# A minibinder against a gammaproteobacterial sulfurtransferase

The target sulfurtransferase: MSNFPYSPKGWTPSRAREVAESQQLTLVADHWNIVEVLQGYFKTHDKTEVNRRELTDALEEKFHSKGGMKYLYQLLPKGPISQGCALAGINNPSGNVDLSFGSVV

The starting binder, 74 residues with three helices: QKRLISRKQFEEAIDIYKEKFMAAYVAGDYKEAERLKKEFFKKLAEYGDDEEFKKYREEFIEEIKKFMKKFKKN

Predicted starting complex, target first:
């Protein structure tokens, strides 16, 4: 049973395992370390201001010695932030943003 | 013309394209990866001025090239 002191309200490791199953992920220890890093972001940041680049930087810093982004994509092949946030119970920052870049109104 | 999204939202959209490209590349779906890159550059050219286009285009190309090189090597 992992200890996740910064988990969002309602999150449990069991819910994360359900997400992993739906995404066809086999969880290993570093998946849980990713969850801890992402949830820990809110220890020092406002939970209404999620910054995708800061989350990416935190993960790259944590896993730099193991290969950085290459290693992260080996663990989370559909995207470390997208899949990682889903596992961690965090809203994916702008995950469904329309890529028209604010076309003319 | 007016921009409907903030600078932060714009940069987040760019980072989402990077993630989608890399995920497609890791999956071996090279046609989808190329389609995403072309779509991104087309939308970027429609939206940004020349300086912003050049900046973000170069960043995207450099990051995906580095990623692909590391991924194939090991």
């Amino acid at each position: 049973m992992s200890n996740f002191p910064y988990s969002p309200k309602g999150w449990t490791p069991s819910r994360a395992r359900e997400v992993a199953e739906s995404q066809q992920l086999t969880l290993v220890a570093d998946h849980w370390n990713i969850v801890e890093v992402l949830q820990g972001y809110f220890k020092t940041h406002d939970k209404t201001e999620v910054n995708r680049r800061e989350l990416t930087d935190a993960l790259e810093e944590k896993f730099h010695s193991k290969g950085g982004m290459k290693y992260l994509y080996q663990l989370l092949p559909k995207g470390p932030i997208s899949q990682g946030c889903a596992l961690a119970g965090i809203n994916n920052p702008s995950g469904n943003v329309d890529l028209s870049f604010g076309s003319v109104v | 013309q007016k921009r409907l999204i903030s600078r932060k939202q714009f940069e987040e959209a760019i980072d989402i394209y990077k993630e989608k490209f890399m995920a497609a590349y890791v999956a071996g779906d090279y046609k989808e990866a190329e389609r995403l890159k072309k779509e991104f550059f087309k939308k970027l050219a429609e939206y940004g001025d020349d300086e912003e286009f050049k900046k973000y285009r170069e960043e995207f190309i450099e990051e995906i090239k580095k990623f692909m090189k590391k991924f194939k090597k090991n």

The site spans several target helices and loops, including R52, a patch around K70 and Y73, the stretch from P77 to S82, and a loop bearing S94, V97, L99 and F101. Nothing here is measured in a laboratory: every structure and outcome is a computed prediction. Each round makes substitutions in the reference, the best design so far, and is compared with it.

## Helix 1 and the target's R52

Q: Would you keep the E11D, D15S, K70D variant or drop it?

A: Keep it; predicted binding improves, and it becomes the reference. Binder D15 forms a salt bridge with target R53, whereas S15 hydrogen-bonds to target R52 and lies against it, joined by binder E12. Position 11 has no lasting contact either way, and binder position 70 keeps its backbone hydrogen bond to target K70. Closer engagement of R52 may help, but no substitution is tested alone.

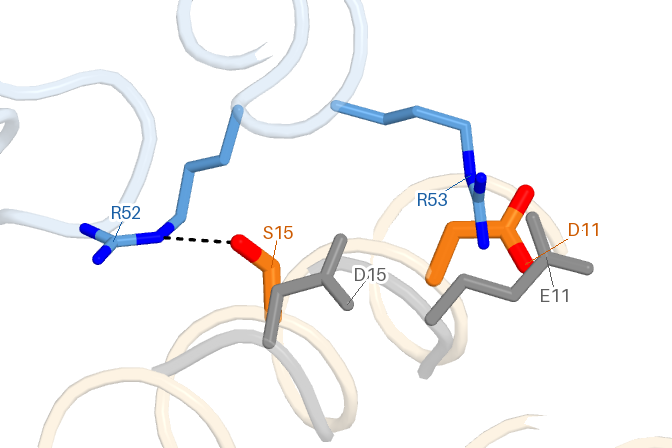
D15S and E11D near target R52 and R53, with old side chains gray, new ones orange and target residues blue. These views use one predicted model apiece and draw its polar contacts as dashes; some don't hold up in repeat predictions, and the text doesn't count them.

Q: So if I introduce I16M and M22F, does binding go down?

A: Yes, it is predicted to drop. Binder I16 rests against target R52, S94 and V97; methionine keeps R52 but trades the others for L99. Position 22 meets target Y73 either way. The branched isoleucine may fit better, though F22 could also be responsible.

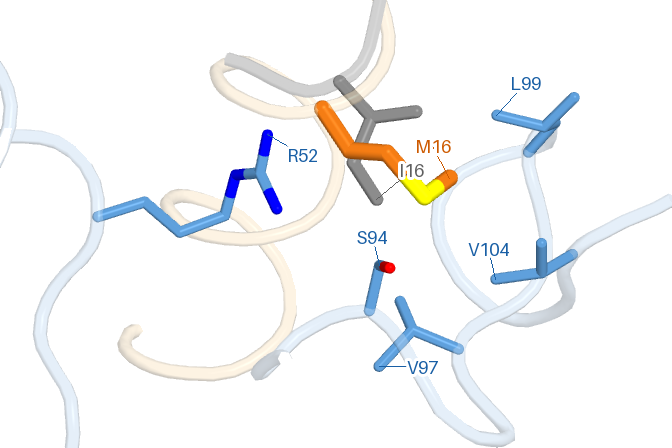
I16M beside target R52, S94, V97 and L99.

Q: Which better describes the E12R, K18E variant: a stronger binder than the reference, or a weaker one?

A: Neither; it is expected to bind equivalently, and the reference stands. Binder E12 touches target N51 and R52 and hydrogen-bonds to the R52 backbone, while arginine leans on S94 instead. Position 18 only grazes target Y73 with either charge. The contacts leave unclear why losing that bond is tolerated.

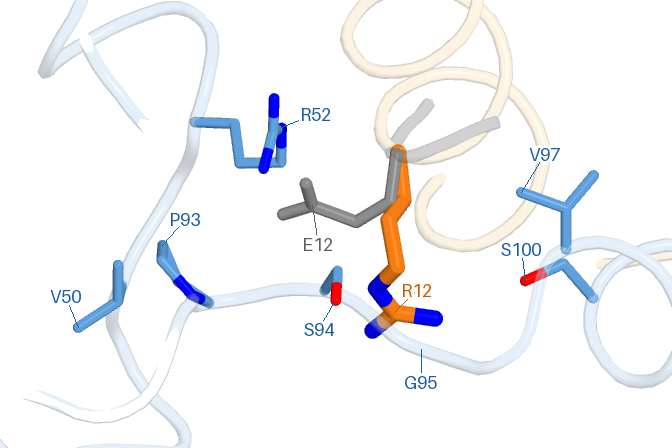
E12R near target R52 and S94.

Q: Is binding to the target enhanced by A13V with E19D?

A: No, it is greatly diminished in the prediction, which finds no reliable placement for the binder. In the reference, A13 touches target F101, and E19 forms a salt bridge with target R52 while hydrogen-bonding to S82 and the backbone of I81 and S82. Aspartate, one carbon shorter, may not reach these partners, and valine may crowd position 13.

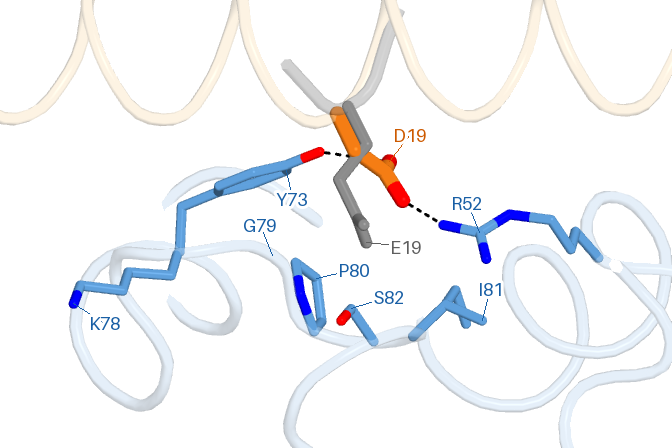
E19D with target R52, I81 and S82.

Q: How does E12D with Y47R look for binding?

A: Promising: modelled binding improves, and both carry forward. Binder D12 keeps the glutamate's contacts and adds a hydrogen bond to target S94. Binder R47 stays against target F101 but loses the tyrosine's bond to the S100 backbone. Binder K8 also gains a bond to the target's V50 backbone, and binder Y17 reaches target L99. The credit cannot be divided.

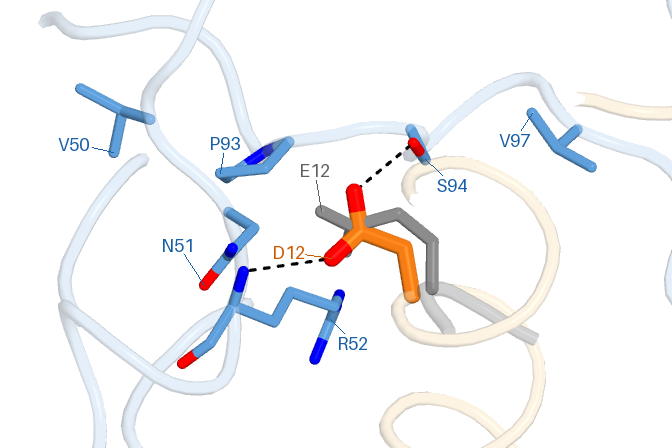
E12D among target N51, R52 and S94.

## Around the target's F101

Q: Would you keep the L44G, R47F, N74R variant?

A: Drop it; predicted binding suffers. Binder position 47 still meets target F101, but G44 loses the leucine's faint contact there, and R74 merely brushes target K70, to which the asparagine hydrogen-bonds. Glycine may loosen helix 2, and arginine brings a like charge toward that lysine.

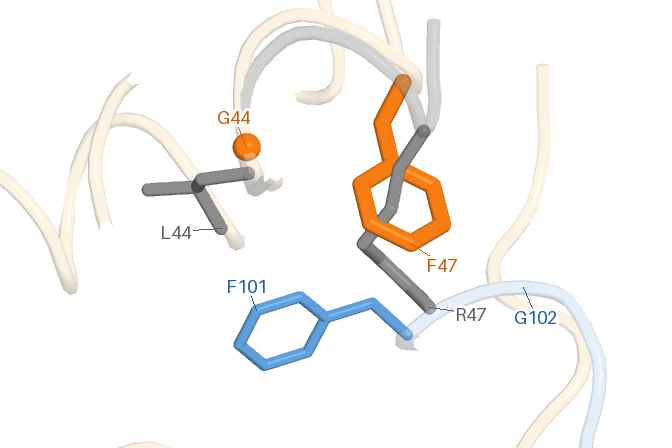
R47F and L44G near target F101 and G102.

Q: If I introduce A13L, does binding go down?

A: Yes, the computed binding drops. Binder A13 sits against target F101, whereas leucine only skims V97. Binder K8 and D12 lose target N51, and binder Y17 loses target L99, despite a new salt bridge from binder D11 to target R53. Together with the valine variant, this suggests little room at position 13.

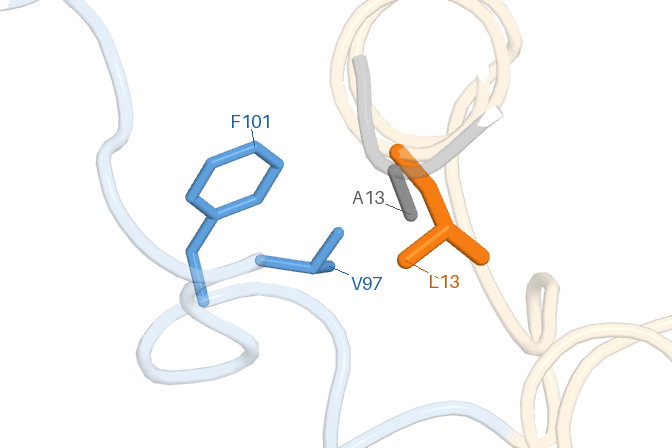
A13L beside target V97 and F101.

Q: Is the S6T, L36V variant a stronger binder or a weaker one?

A: Neither, by prediction, so the reference stays. Neither original residue holds the target; binder T6 just grazes target V104 and V105, and binder V36 stays clear. Conservative changes at the margins seem to matter little.

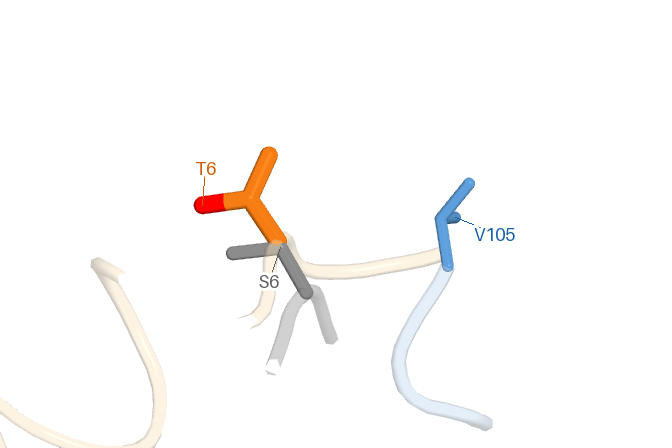
S6T near target V105.

## The middle of helix 1 and its neighbours

Q: Is binding enhanced by D12E with S15Q?

A: No, it is predicted to weaken. Binder E12 has the same partners as D12, and Q15 adds target R53 to its R52 contact. Elsewhere, binder K8 loses target N51 and binder K43 loses target L99, while other polar contacts appear. These changes offer no clear explanation.

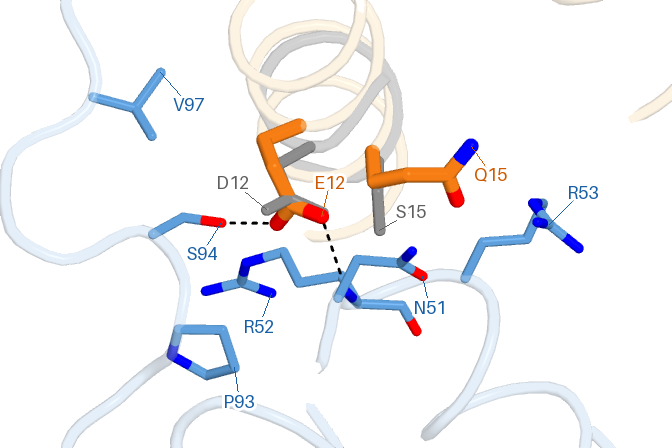
D12E and S15Q with target N51, R52, R53 and S94.

Q: How do I16K, F40L and K43Q look?

A: Poor; modelled binding deteriorates. Binder K16 still lies against target R52, now placing two positive charges together. Binder L40 and Q43 both lose target F101, which F40 and K43 cover. Repulsion, lost packing or both could account for it.

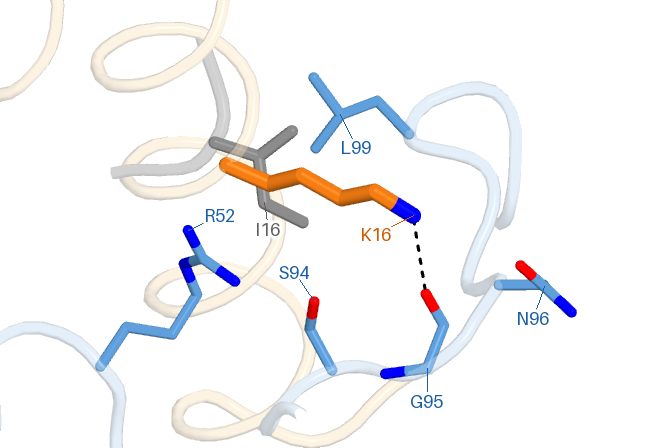
I16K near target R52, S94 and L99.

Q: Would you keep E19S or drop it?

A: Drop it; binding is expected to suffer. Binder S19 hydrogen-bonds to target Y73 but gives up the salt bridge with R52 and the bonds to I81 and S82. This lone substitution suggests that glutamate's reach and charge matter: its carboxylate can pair with arginine while accepting hydrogen bonds from the backbone.

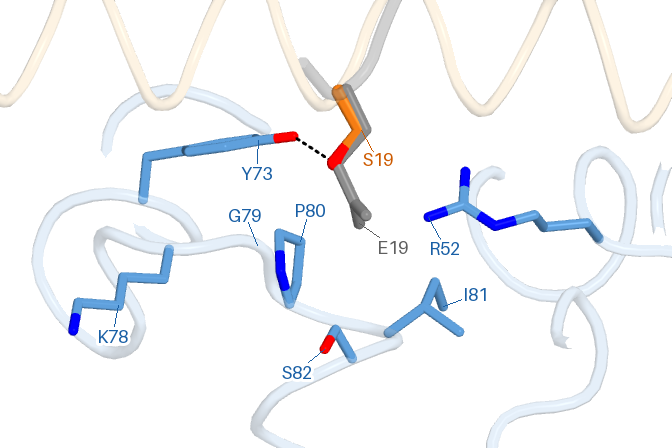
E19S with target R52, Y73, I81 and S82.

Q: If I introduce E19L, E39D and F71M, does binding go down?

A: Yes, steeply in the prediction, with no dependable arrangement of the complex. In the reference, binder E39 has no stable contact and binder F71 hardly meets target K70. Leucine can make none of E19's side-chain hydrogen bonds, so it is the likeliest cause, though not isolated here.

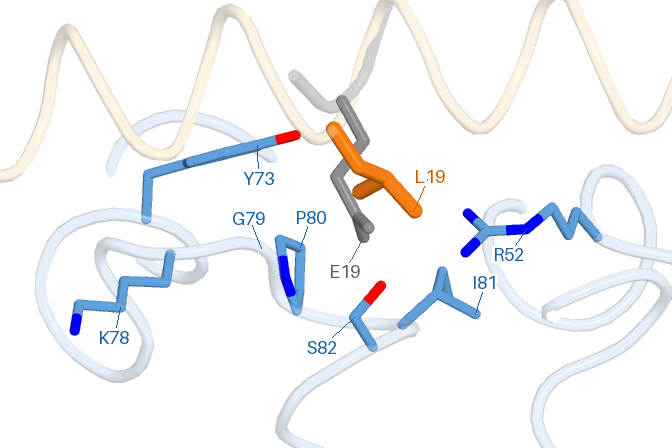
E19L, overlaid on the earlier design's pose, near target R52, I81 and S82.

## The target's Y73 patch and the face of helix 1

Q: Does F71W make a stronger binder or a weaker one?

A: A stronger one, as computed, and it becomes the reference. Where phenylalanine only brushes target K70, binder W71 lies against target K70, Y73 and Q74. The larger ring presumably spans a gap, covering the lysine's hydrocarbon stem and the neighbouring tyrosine.

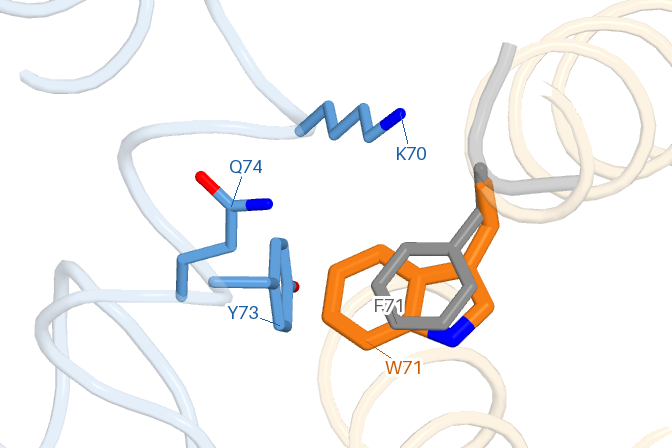
F71W against target K70, Y73 and Q74.

Q: Is binding enhanced by I16N with V26Y?

A: No, predicted binding is greatly diminished. Binder N16 keeps target R52 and S94 but offers them a polar surface. Binder Y26 keeps target Y73 and trades P77 for K70, while binder F67 loses target Y73 and binder D70 loses its bond to target K70. The bulky tyrosine may displace helix 3, and the asparagine may add to the cost.

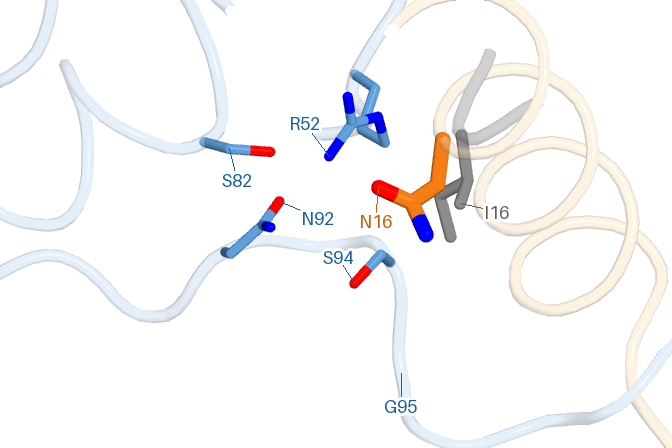
I16N near target R52, S82 and S94.

Q: How do K8N, D12Y and V26A look?

A: Poor; computed binding declines. Binder N8 loses the lysine's contact with target E49 and its bond to the V50 backbone. Binder Y12 reaches target S94 and V97 but gives up N51 and the R52 backbone bond. Binder A26 loses target P77 and scarcely reaches Y73. Any of these losses could contribute.

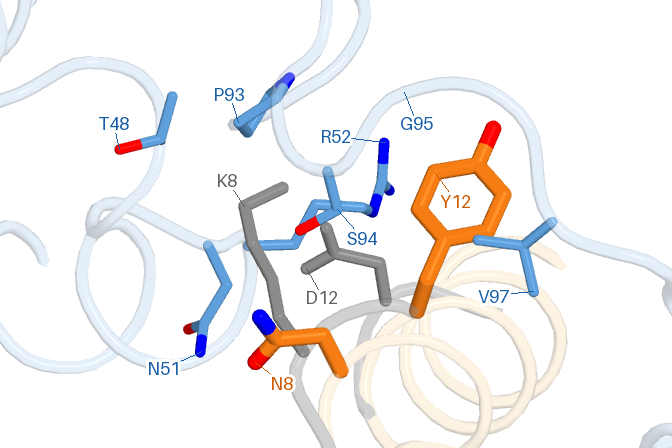
D12Y and K8N near target N51, R52, S94 and V97.

Q: Would you keep the S15E, K43Y, E46H variant?

A: Either way; predicted binding doesn't shift, so the reference remains. Binder E15 exchanges serine's hydrogen bond to target R52 for a salt bridge with R53. Binder Y43 touches target F101 more lightly than lysine, while binder H46 newly meets it. Gains and losses may cancel.

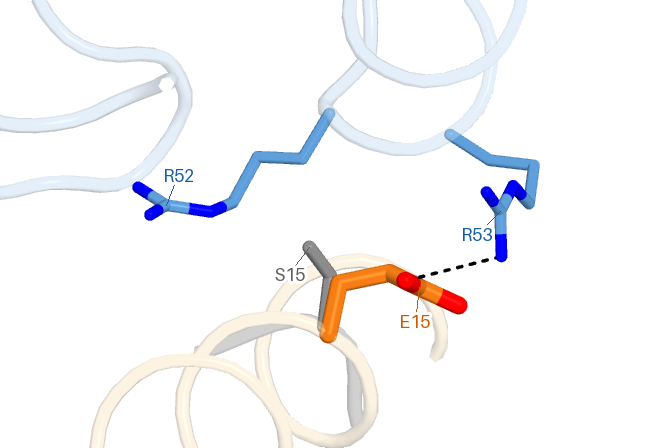
S15E with target R52 and R53.

## What this target wants

The best design carries E11D, E12D, D15S, Y47R, K70D and F71W, and is predicted to bind far better than the start, with a confidently modelled interface.

Its sequence: QKRLISRKQFDDAISIYKEKFMAAYVAGDYKEAERLKKEFFKKLAERGDDEEFKKYREEFIEEIKKFMKDWKKN

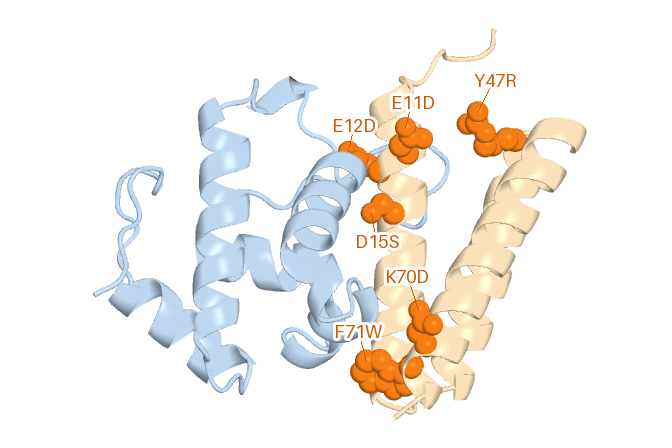
The final complex, target pale blue and binder pale orange, with side chains that differ from the start as orange spheres.

The predictions favor glutamate at binder position 19, linking target R52 to I81 and S82; every variant replacing it fares worse. Around target R52 they favor binder D12, S15 and the nonpolar I16, with binder K8 reaching target V50. Positions 12 and 15 tolerate some alternatives, whereas every variant replacing I16 declines, always alongside other substitutions.

On the target's K70 and Y73 patch, they favor a large aromatic at binder position 71, the only gain traced to one substitution, supported by binder M22, F67 and a medium-sized V26. Binder Y17 and K43 hold target L99 and F101, respectively.

They argue against enlarging binder A13 or shortening or neutralizing E19 and, less certainly, against polar residues at 16, much larger or smaller ones at 26, and glycine at 44.